# Substitutions in a nanobody against ribosome-binding factor A

The target is ribosome-binding factor A from Enterobacterales: MVDYLYRQLKIANELKRQISNILQQNISDPRINKFITVTDLLILKDLSFAKIFIMLPYKEEISNNLKETIHYLNNTTGYIRYILKKRILLHNIPKLIFYPDFSLERGRYISNIIKNILKKNM

The starting nanobody, numbered sequentially along its chain, is: EVKLVESGGGLVQPGGSLRLSCAASGFTFSSHFMGWYRQTPGKQRDLVADIMIGDFEIYGDSVKGRFTISRDNTKNTVYLQMNSLKPEDTAVYYCAAFRGRSRVFDYWGQGTQVTVSS

A model of the two together, with the target as the first chain:
Amino acid sequence: MVDYLYRQLKIANELKRQISNILQQNISDPRINKFITVTDLLILKDLSFAKIFIMLPYKEEISNNLKETIHYLNNTTGYIRYILKKRILLHNIPKLIFYPDFSLERGRYISNIIKNILKKNM
Amino acid sequence: EVKLVESGGGLVQPGGSLRLSCAASGFTFSSHFMGWYRQTPGKQRDLVADIMIGDFEIYGDSVKGRFTISRDNTKNTVYLQMNSLKPEDTAVYYCAAFRGRSRVFDYWGQGTQVTVSS
Repeated sequence: MVDYLYRQLKIANELKRQISNILQQNISDPRINKFITVTDLLILKDLSFAKIFIMLPYKEEISNNLKETIHYLNNTTGYIRYILKKRILLHNIPKLIFYPDFSLERGRYISNIIKNILKKNM
Repeated sequence: EVKLVESGGGLVQPGGSLRLSCAASGFTFSSHFMGWYRQTPGKQRDLVADIMIGDFEIYGDSVKGRFTISRDNTKNTVYLQMNSLKPEDTAVYYCAAFRGRSRVFDYWGQGTQVTVSS
């Protein structure tokens, strides 16, 4: 039980490192900020999904820019998985899903602004 | 003790609609990302929809445009509105909750069966 958890943490750390590199080195789309930071990676126990959290530099972090980056990345997961298959010795690479990483306080602030806009449509 | 209880599943004809609910208790609901996943026999669990703390929504490709996830933090409940249902949507639907950053999914419901058949 402990051994498989340790193995999964090692896989998660390796995926995080490789995906960080791919985002910096292998994505050349000018719409993508080169300073994307992968802040965390969660992997399901059965290795079916890897959830990757990213953020942009604070001064460049406009909610629309981060959301657009997430949307783009989630449409490019096939290419990212193709590169991962060549770099990581896993039988199956997990499905990848990218998420915005709102800091705890920043996430609450942005969440409240978004909720007020959507609720009132003002 | 954390509990996620799904409801609203059932039998429906193709083209029909269903609304799933997941009542959550035992944790700070507003601080968790919520999602719906589904599984058919012999296949791996697949993403249907996630809703983030900021109400940012992510959908699986096969359900985009037909399904809508929402949450009500005052009722500790997450919903899945399923429209234009197809036989391929037949599955057990699971509610899930995870706290961000470096965590495995914290909690899963027991699932509710959705069957789309003529």

None of these binders was made or assayed, so every structure and outcome is a computed prediction.

## Step 1: F56W + R103T

What happens when F56W + R103T enlarges a ring in the binder's CDR2 and removes a charge from CDR3?

Predicted binding is essentially unchanged. F56 lies against the target's K67, I70 and P100, and tryptophan keeps these contacts while also reaching F102. Binder R103 rests on target L42, whereas threonine only grazes L42 and I43. The two effects may cancel, or both may be small. The starting design remains the parent, the best design so far and the basis for the next step.

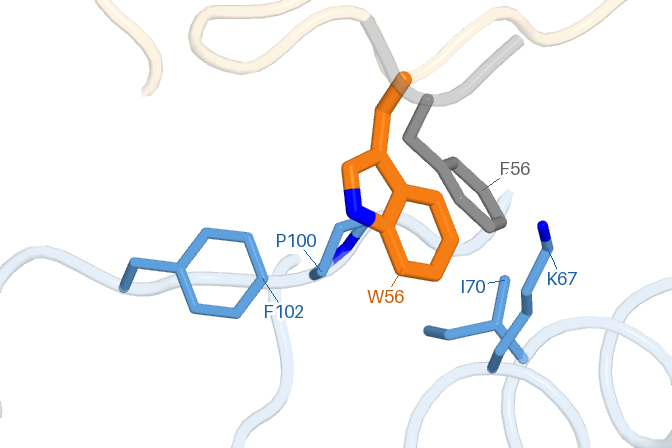
F56W is shown with the old side chain in gray, the new one in orange and target residues K67, I70, P100 and F102 in blue. These views use one predicted model apiece and draw its polar contacts as dashes; the discussion ignores those that don't recur across predictions.

## Step 2: G100L

How does the binder fare when G100L gives a CDR3 glycine a hydrophobic side chain?

It ranks better. Glycine has no lasting contact with the target, while leucine reaches D40 and F53 on the target's strands. The predicted gain plausibly comes from covering the F53 ring with nonpolar surface, and leucine may also restrain the loop. G100L is carried forward.

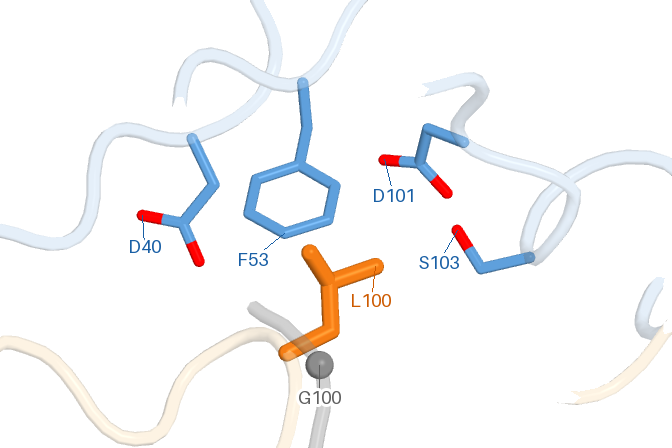
G100L is shown with target residues D40, F53, D101 and S103.

## Step 3: G54N

What does G54N, a small polar side chain in place of a CDR2 glycine, do to the new parent?

It leaves predicted binding about the same. Asparagine meets target F102, where glycine had no steady partner. Elsewhere, however, the binder's I58, R103 and V104 lose contact with the target's I97, L9 and Q8, respectively. A local addition can come with losses across the interface, and the parent stays as it is.

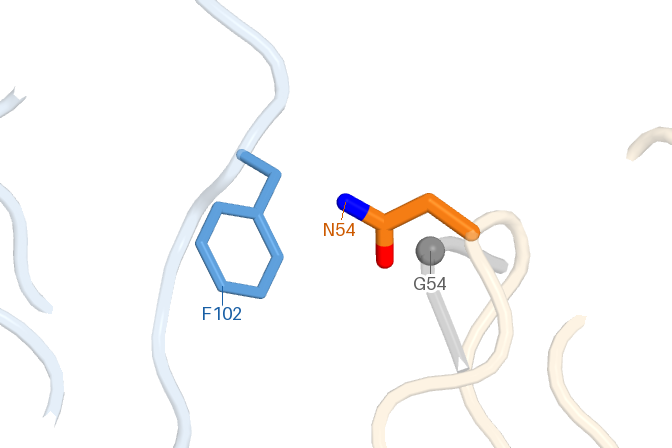
G54N is shown beside target F102.

## Step 4: R103T

Does R103T on its own alter the ranking?

No, the variant ranks about level with the parent. Arginine leans on the target's helical L9, while threonine finds no regular partner, and binder V104 also leaves L9. These helix contacts appear to contribute little in this design. The substitution is not kept.

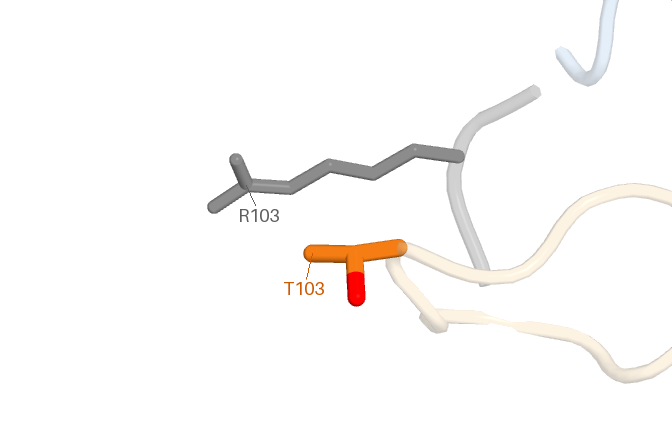
R103T is shown with the old binder laid onto the new pose and no target residue near enough to draw.

## Step 5: F33K + R101A

What follows when F33K + R101A puts a charge into CDR1 and takes one out of CDR3?

A large predicted loss follows. In the parent, F33 sits against target L42 and F53. Binder R101 forms salt bridges with target D40 and D101, plus a backbone hydrogen bond to D40. The variant cannot be placed reliably on the target, so its contacts are unknown. Lysine probably suits the nonpolar patch poorly, and alanine cannot form salt bridges, but either substitution could be responsible. Both are dropped.

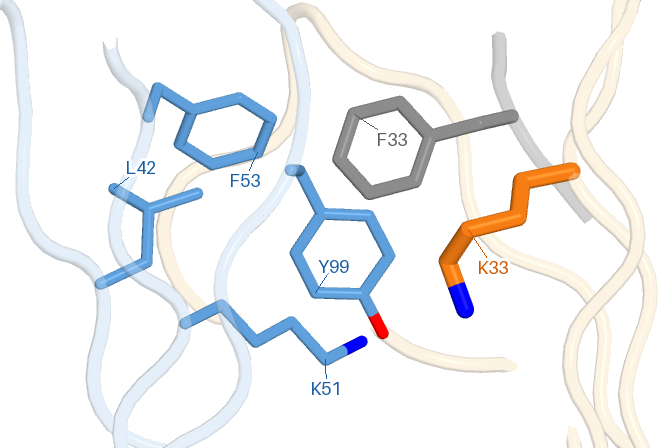
F33K is shown with target residues L42, K51, F53 and Y99.

## Step 6: D50V + D106T

How does removing two of the binder's negative charges, through D50V + D106T, affect it?

The variant ranks far worse and is discarded, with no dependable model of its complex. In the parent, D50 of CDR2 makes a salt bridge with target K51 and both touches and hydrogen-bonds to target Y99. Valine can supply neither polar interaction. Binder D106 only brushes target K45, so D50V is the likelier cause, although this pair does not isolate it.

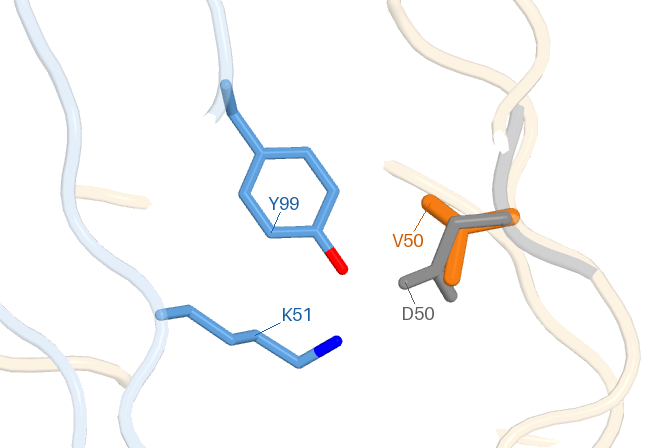
D50V is shown with target K51 and Y99, the variant laid onto the earlier design's pose.

## Step 7: M52I + F105V

What is the effect of M52I + F105V, which keeps both binder positions hydrophobic?

Predicted binding is reduced. M52 in CDR2 spans target F53 and Y99, but isoleucine retains only Y99. F105 in CDR3 contacts target L5, whereas valine merely skims L42 and L44. Binder Y37 and V104 also lose target F49 and L9, respectively.

A new hydrogen bond from binder Q44 to the backbone of target D46, and a contact between binder F98 and target L42, evidently do not compensate. The shorter, branched side chains may lack the necessary reach, and neither is kept.

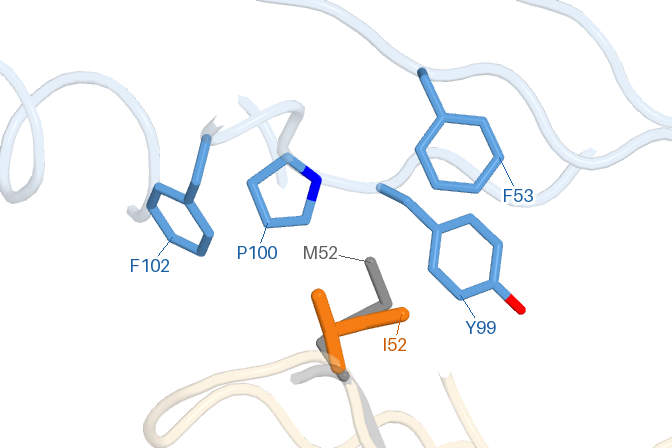
M52I is shown among target residues F53, Y99, P100 and F102.

## Step 8: D50V + F56A

Where does D50V + F56A, with both substitutions in CDR2, stand against the parent?

It is far inferior by the score, and its position on the target is uncertain. Valine again removes the carboxylate that engages target K51 and Y99, while alanine removes the ring that covers target K67, I70 and P100. Both variants containing D50V suffer large predicted losses, which strengthens the case for D50 but leaves the cost of F56A unknown. The parent stands.

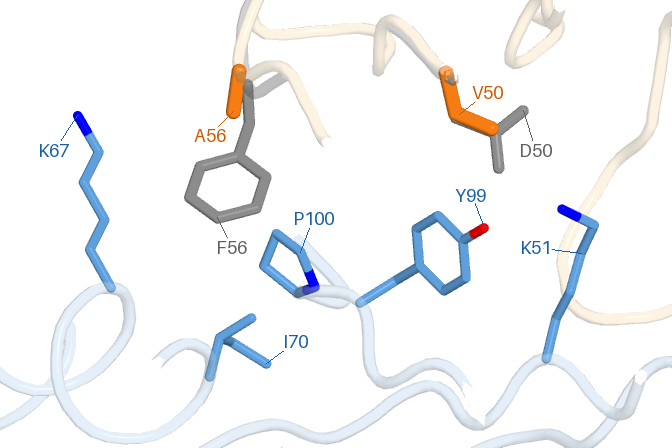
D50V + F56A is shown on the earlier design's pose with target K51, K67, I70, Y99 and P100.

## Step 9: I58E + R101Q

What comes of I58E + R101Q, which adds an acid to CDR2 and neutralizes a CDR3 arginine?

The pair is expected to reduce affinity. I58 lies against target I97 and Y99, and glutamate trades that packing for a hydrogen bond to target N74. Glutamine at binder position 101 loses the salt bridges to target D40 and D101, keeping only a faint contact with D40. Binder R103 also leaves target L9. The new hydrogen bond seems a poor return for these losses, and the pair is set aside.

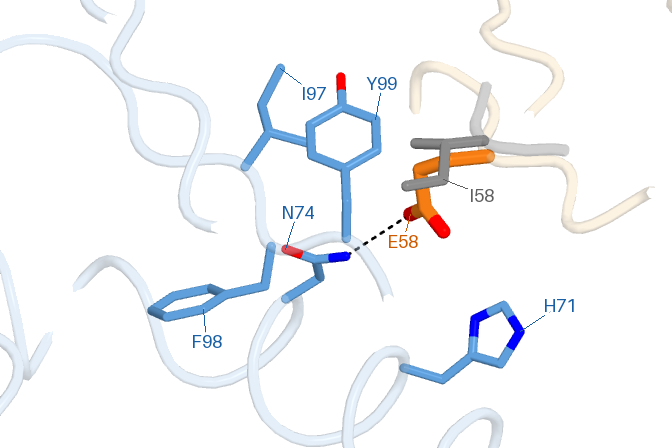
I58E is shown with target residues H71, N74, I97, F98 and Y99.

## Step 10: F33M + S102R

How does the design respond to F33M + S102R, a flexible nonpolar chain in CDR1 and another arginine in CDR3?

Predicted binding is improved. F33 contacts target L42 and F53, whereas methionine lies against K51 and Y99. Binder position 102 only grazes target L42, before and after. Elsewhere, the binder's M52, F98 and D106 gain contacts with the target's P100, L42 and L44, respectively.

Methionine may let the surrounding residues settle more closely, but a longer-range effect of the added charge cannot be excluded. Both substitutions join G100L in the parent.

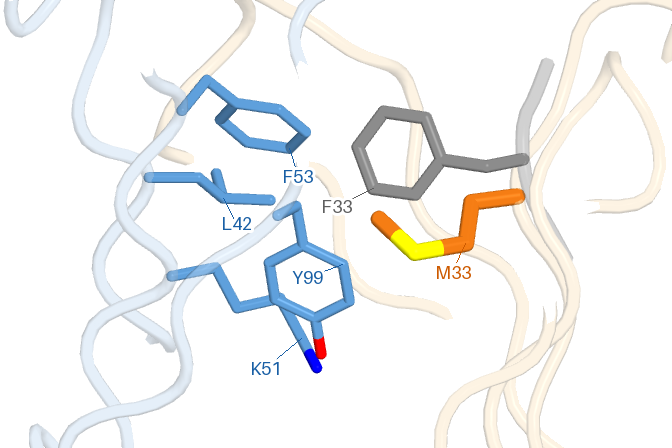
F33M is shown with target residues L42, K51, F53 and Y99.

## Step 11: F56W + R103T

What does F56W + R103T do on this updated parent?

Once more, predicted binding is about unchanged. F56 already reaches target K67, I70, P100 and F102, so tryptophan adds no partner. R103 now touches target L9 and L42 and forms a salt bridge with D40, of which threonine keeps only the L9 contact. The larger ring offers no evident advantage, and the pair is not adopted.

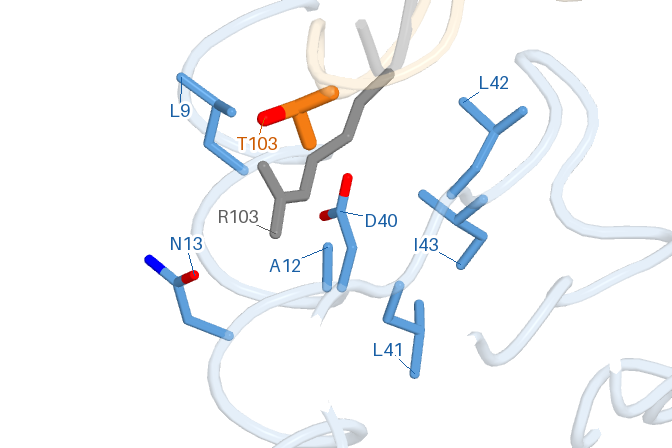
R103T is shown with nearby target residues, including L9, D40, L42 and I43.

## Step 12: R103T

With R103 now in a salt bridge, how does R103T alone compare with the parent?

The two rank about the same. Threonine exchanges the arginine's contacts with target L9, L42 and D40 for one with L5, and binder F98 loses target L42. The salt bridge appears dispensable, perhaps because water competes well for these charges. The parent is retained.

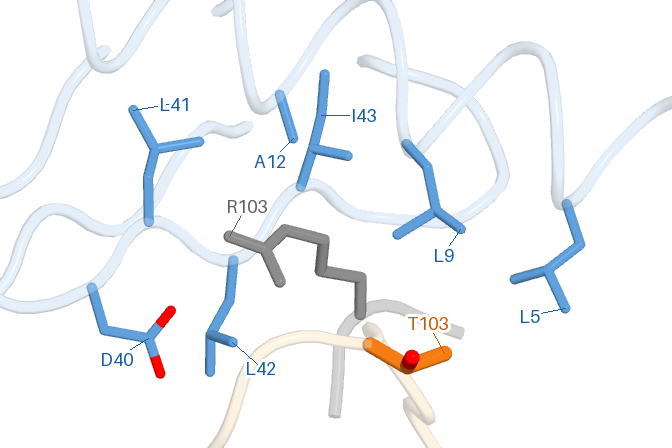
R103T is shown among target residues including L5, L9, D40 and L42.

## Step 13: R103S

What if R103S shortens the same side chain further?

There is no clear predicted gain or loss. Serine has only a glancing contact with target L42, while binder R101 gains a hydrogen bond to the target's S103. This supports the inference that binder position 103 needs neither length nor charge. Serine is not carried forward.

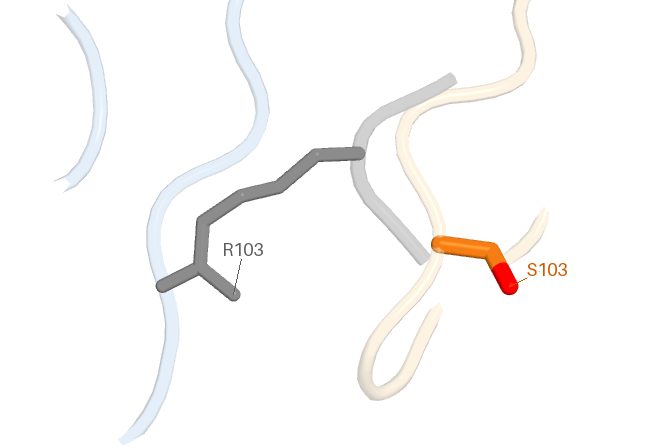
R103S is shown with the old binder laid onto the new pose and no target residue within drawing range.

## Step 14: F98Q + R103M

How does F98Q + R103M rank, with one CDR3 position made polar and another nonpolar?

It ranks worse and is dropped. Binder F98 lies across target L42, L44 and K51. Glutamine still touches K51 and adds a hydrogen bond to it, but gives up the leucines. Binder M103 makes only marginal contact with target D40 and L42. Since threonine and serine are tolerated at 103, losing the ring at 98 is the more probable cause, though R103M is not tried alone.

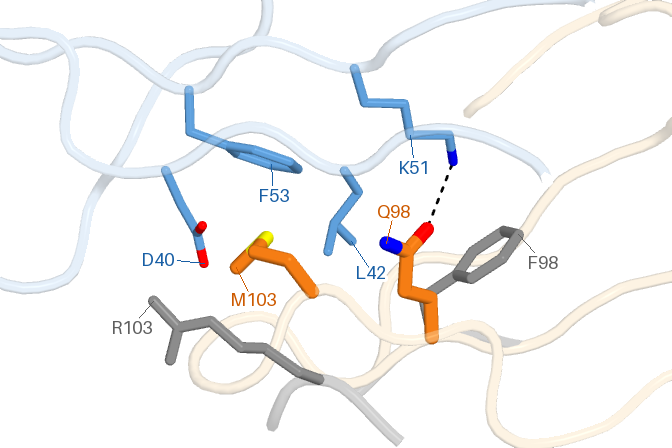
F98Q + R103M is shown with target D40, L42, K51 and F53, the old binder laid onto the new pose.

## Step 15: F98M + R101F

What results when F98M + R101F takes a ring from one CDR3 position and places one at another?

Predicted binding is greatly reduced, and the pose shifts. M98 keeps target K51 but not L42 or L44. Binder R101 only brushes target D40 and S103, while phenylalanine there settles against target R106. Binder Q44 gains target S48, but M52 and I58 lose target F53 and I97, and R103 loses its salt bridge to target D40. The new contacts may come at the expense of the overall fit. Neither substitution is kept.

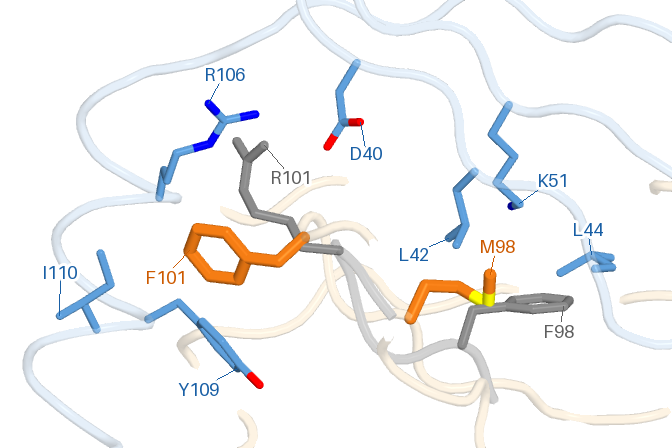
F98M + R101F is shown with target residues including L42, L44, K51 and R106.

## Step 16: G54N + R103T

What does G54N + R103T do, combining two substitutions tried separately before?

Together they give a predicted gain. N54 contacts target F102 where glycine had no steady contact, and T103 meets target L5 in place of L9, L42 and D40. Binder R45 gains a backbone hydrogen bond to target K95, and binder L100 and V104 reach target L42. Meanwhile, the binder's M52, I58 and F98 release the target's F53, I97 and L42, respectively.

R103T alone is neutral on this parent, which suggests that N54 matters here. Yet G54N is neutral in step 3, so its value seems to depend on T103, on F33M + S102R, or on both. The contacts do not settle which. The pair is carried forward.

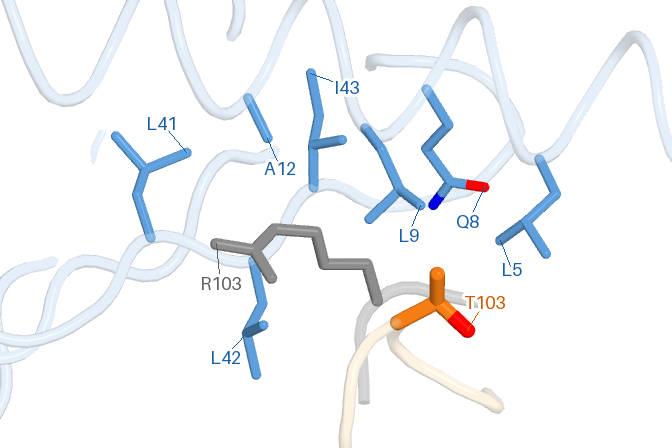
R103T is shown with target residues including L5, Q8, L9 and L42.

## Step 17: M33E

How does M33E, an acid of similar length to the CDR1 methionine, affect the design?

It is expected to reduce affinity. M33 rests on target Y99, whereas glutamate holds no stable contact, despite the positive K51 nearby on the target. Binder R45 loses its backbone hydrogen bond to target K95, and binder V104 leaves target L44. Position 33 seems to prefer a nonpolar side chain, a reading that also fits the variant containing F33K. Methionine stays.

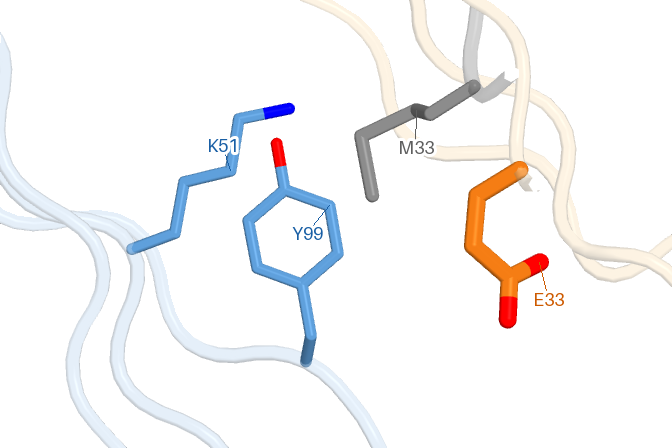
M33E is shown beside target K51 and Y99.

## The final design and what the target wants

The best design comes from step 16 and carries F33M + G54N + G100L + S102R + R103T. It ranks far better than the start, and its interface is predicted with confidence.

Final sequence: EVKLVESGGGLVQPGGSLRLSCAASGFTFSSHMMGWYRQTPGKQRDLVADIMINDFEIYGDSVKGRFTISRDNTKNTVYLQMNSLKPEDTAVYYCAAFRLRRTVFDYWGQGTQVTVSS

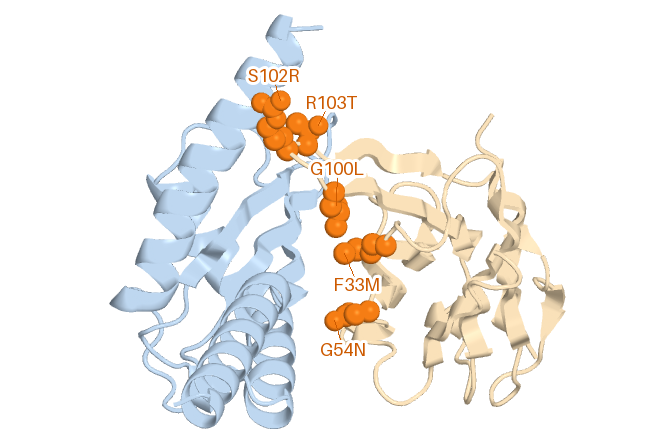
The whole final complex is shown with the target in pale blue, the binder in pale orange and the side chains that differ from the start as orange spheres.

The predictions favor a polar anchor surrounded by nonpolar packing. The anchor appears to be binder D50, whose carboxylate engages target K51 and Y99. The framework adds a hydrogen bond from Y37 to target K51, a salt bridge from D46 to target K95 and packing of L47 against target I97, although no step varies these positions.

Around the anchor, the favored binder has flexible methionines at 33 and 52 and isoleucine at 58, all against target Y99. An aromatic ring at 56 covers target K67, I70, P100 and F102, with binder N54 also meeting F102. In CDR3, the predictions favor phenylalanine at 98 against target K51 and leucine at 100 over target L42 and F53. G100L is the only substitution that yields a predicted gain by itself. Binder position 103 is permissive, accepting arginine, threonine or serine.

The predictions argue against a charge at binder position 33. With less certainty, because the evidence comes from paired substitutions, they also argue against removing the acid at 50, making 58 polar, replacing the ring at 98, or shortening 52 and 105 together. Every variant that replaces binder R101 ranks worse too, so arginine is the cautious choice there. Both variants that trade nonpolar packing for a hydrogen bond at the substituted position show a predicted loss.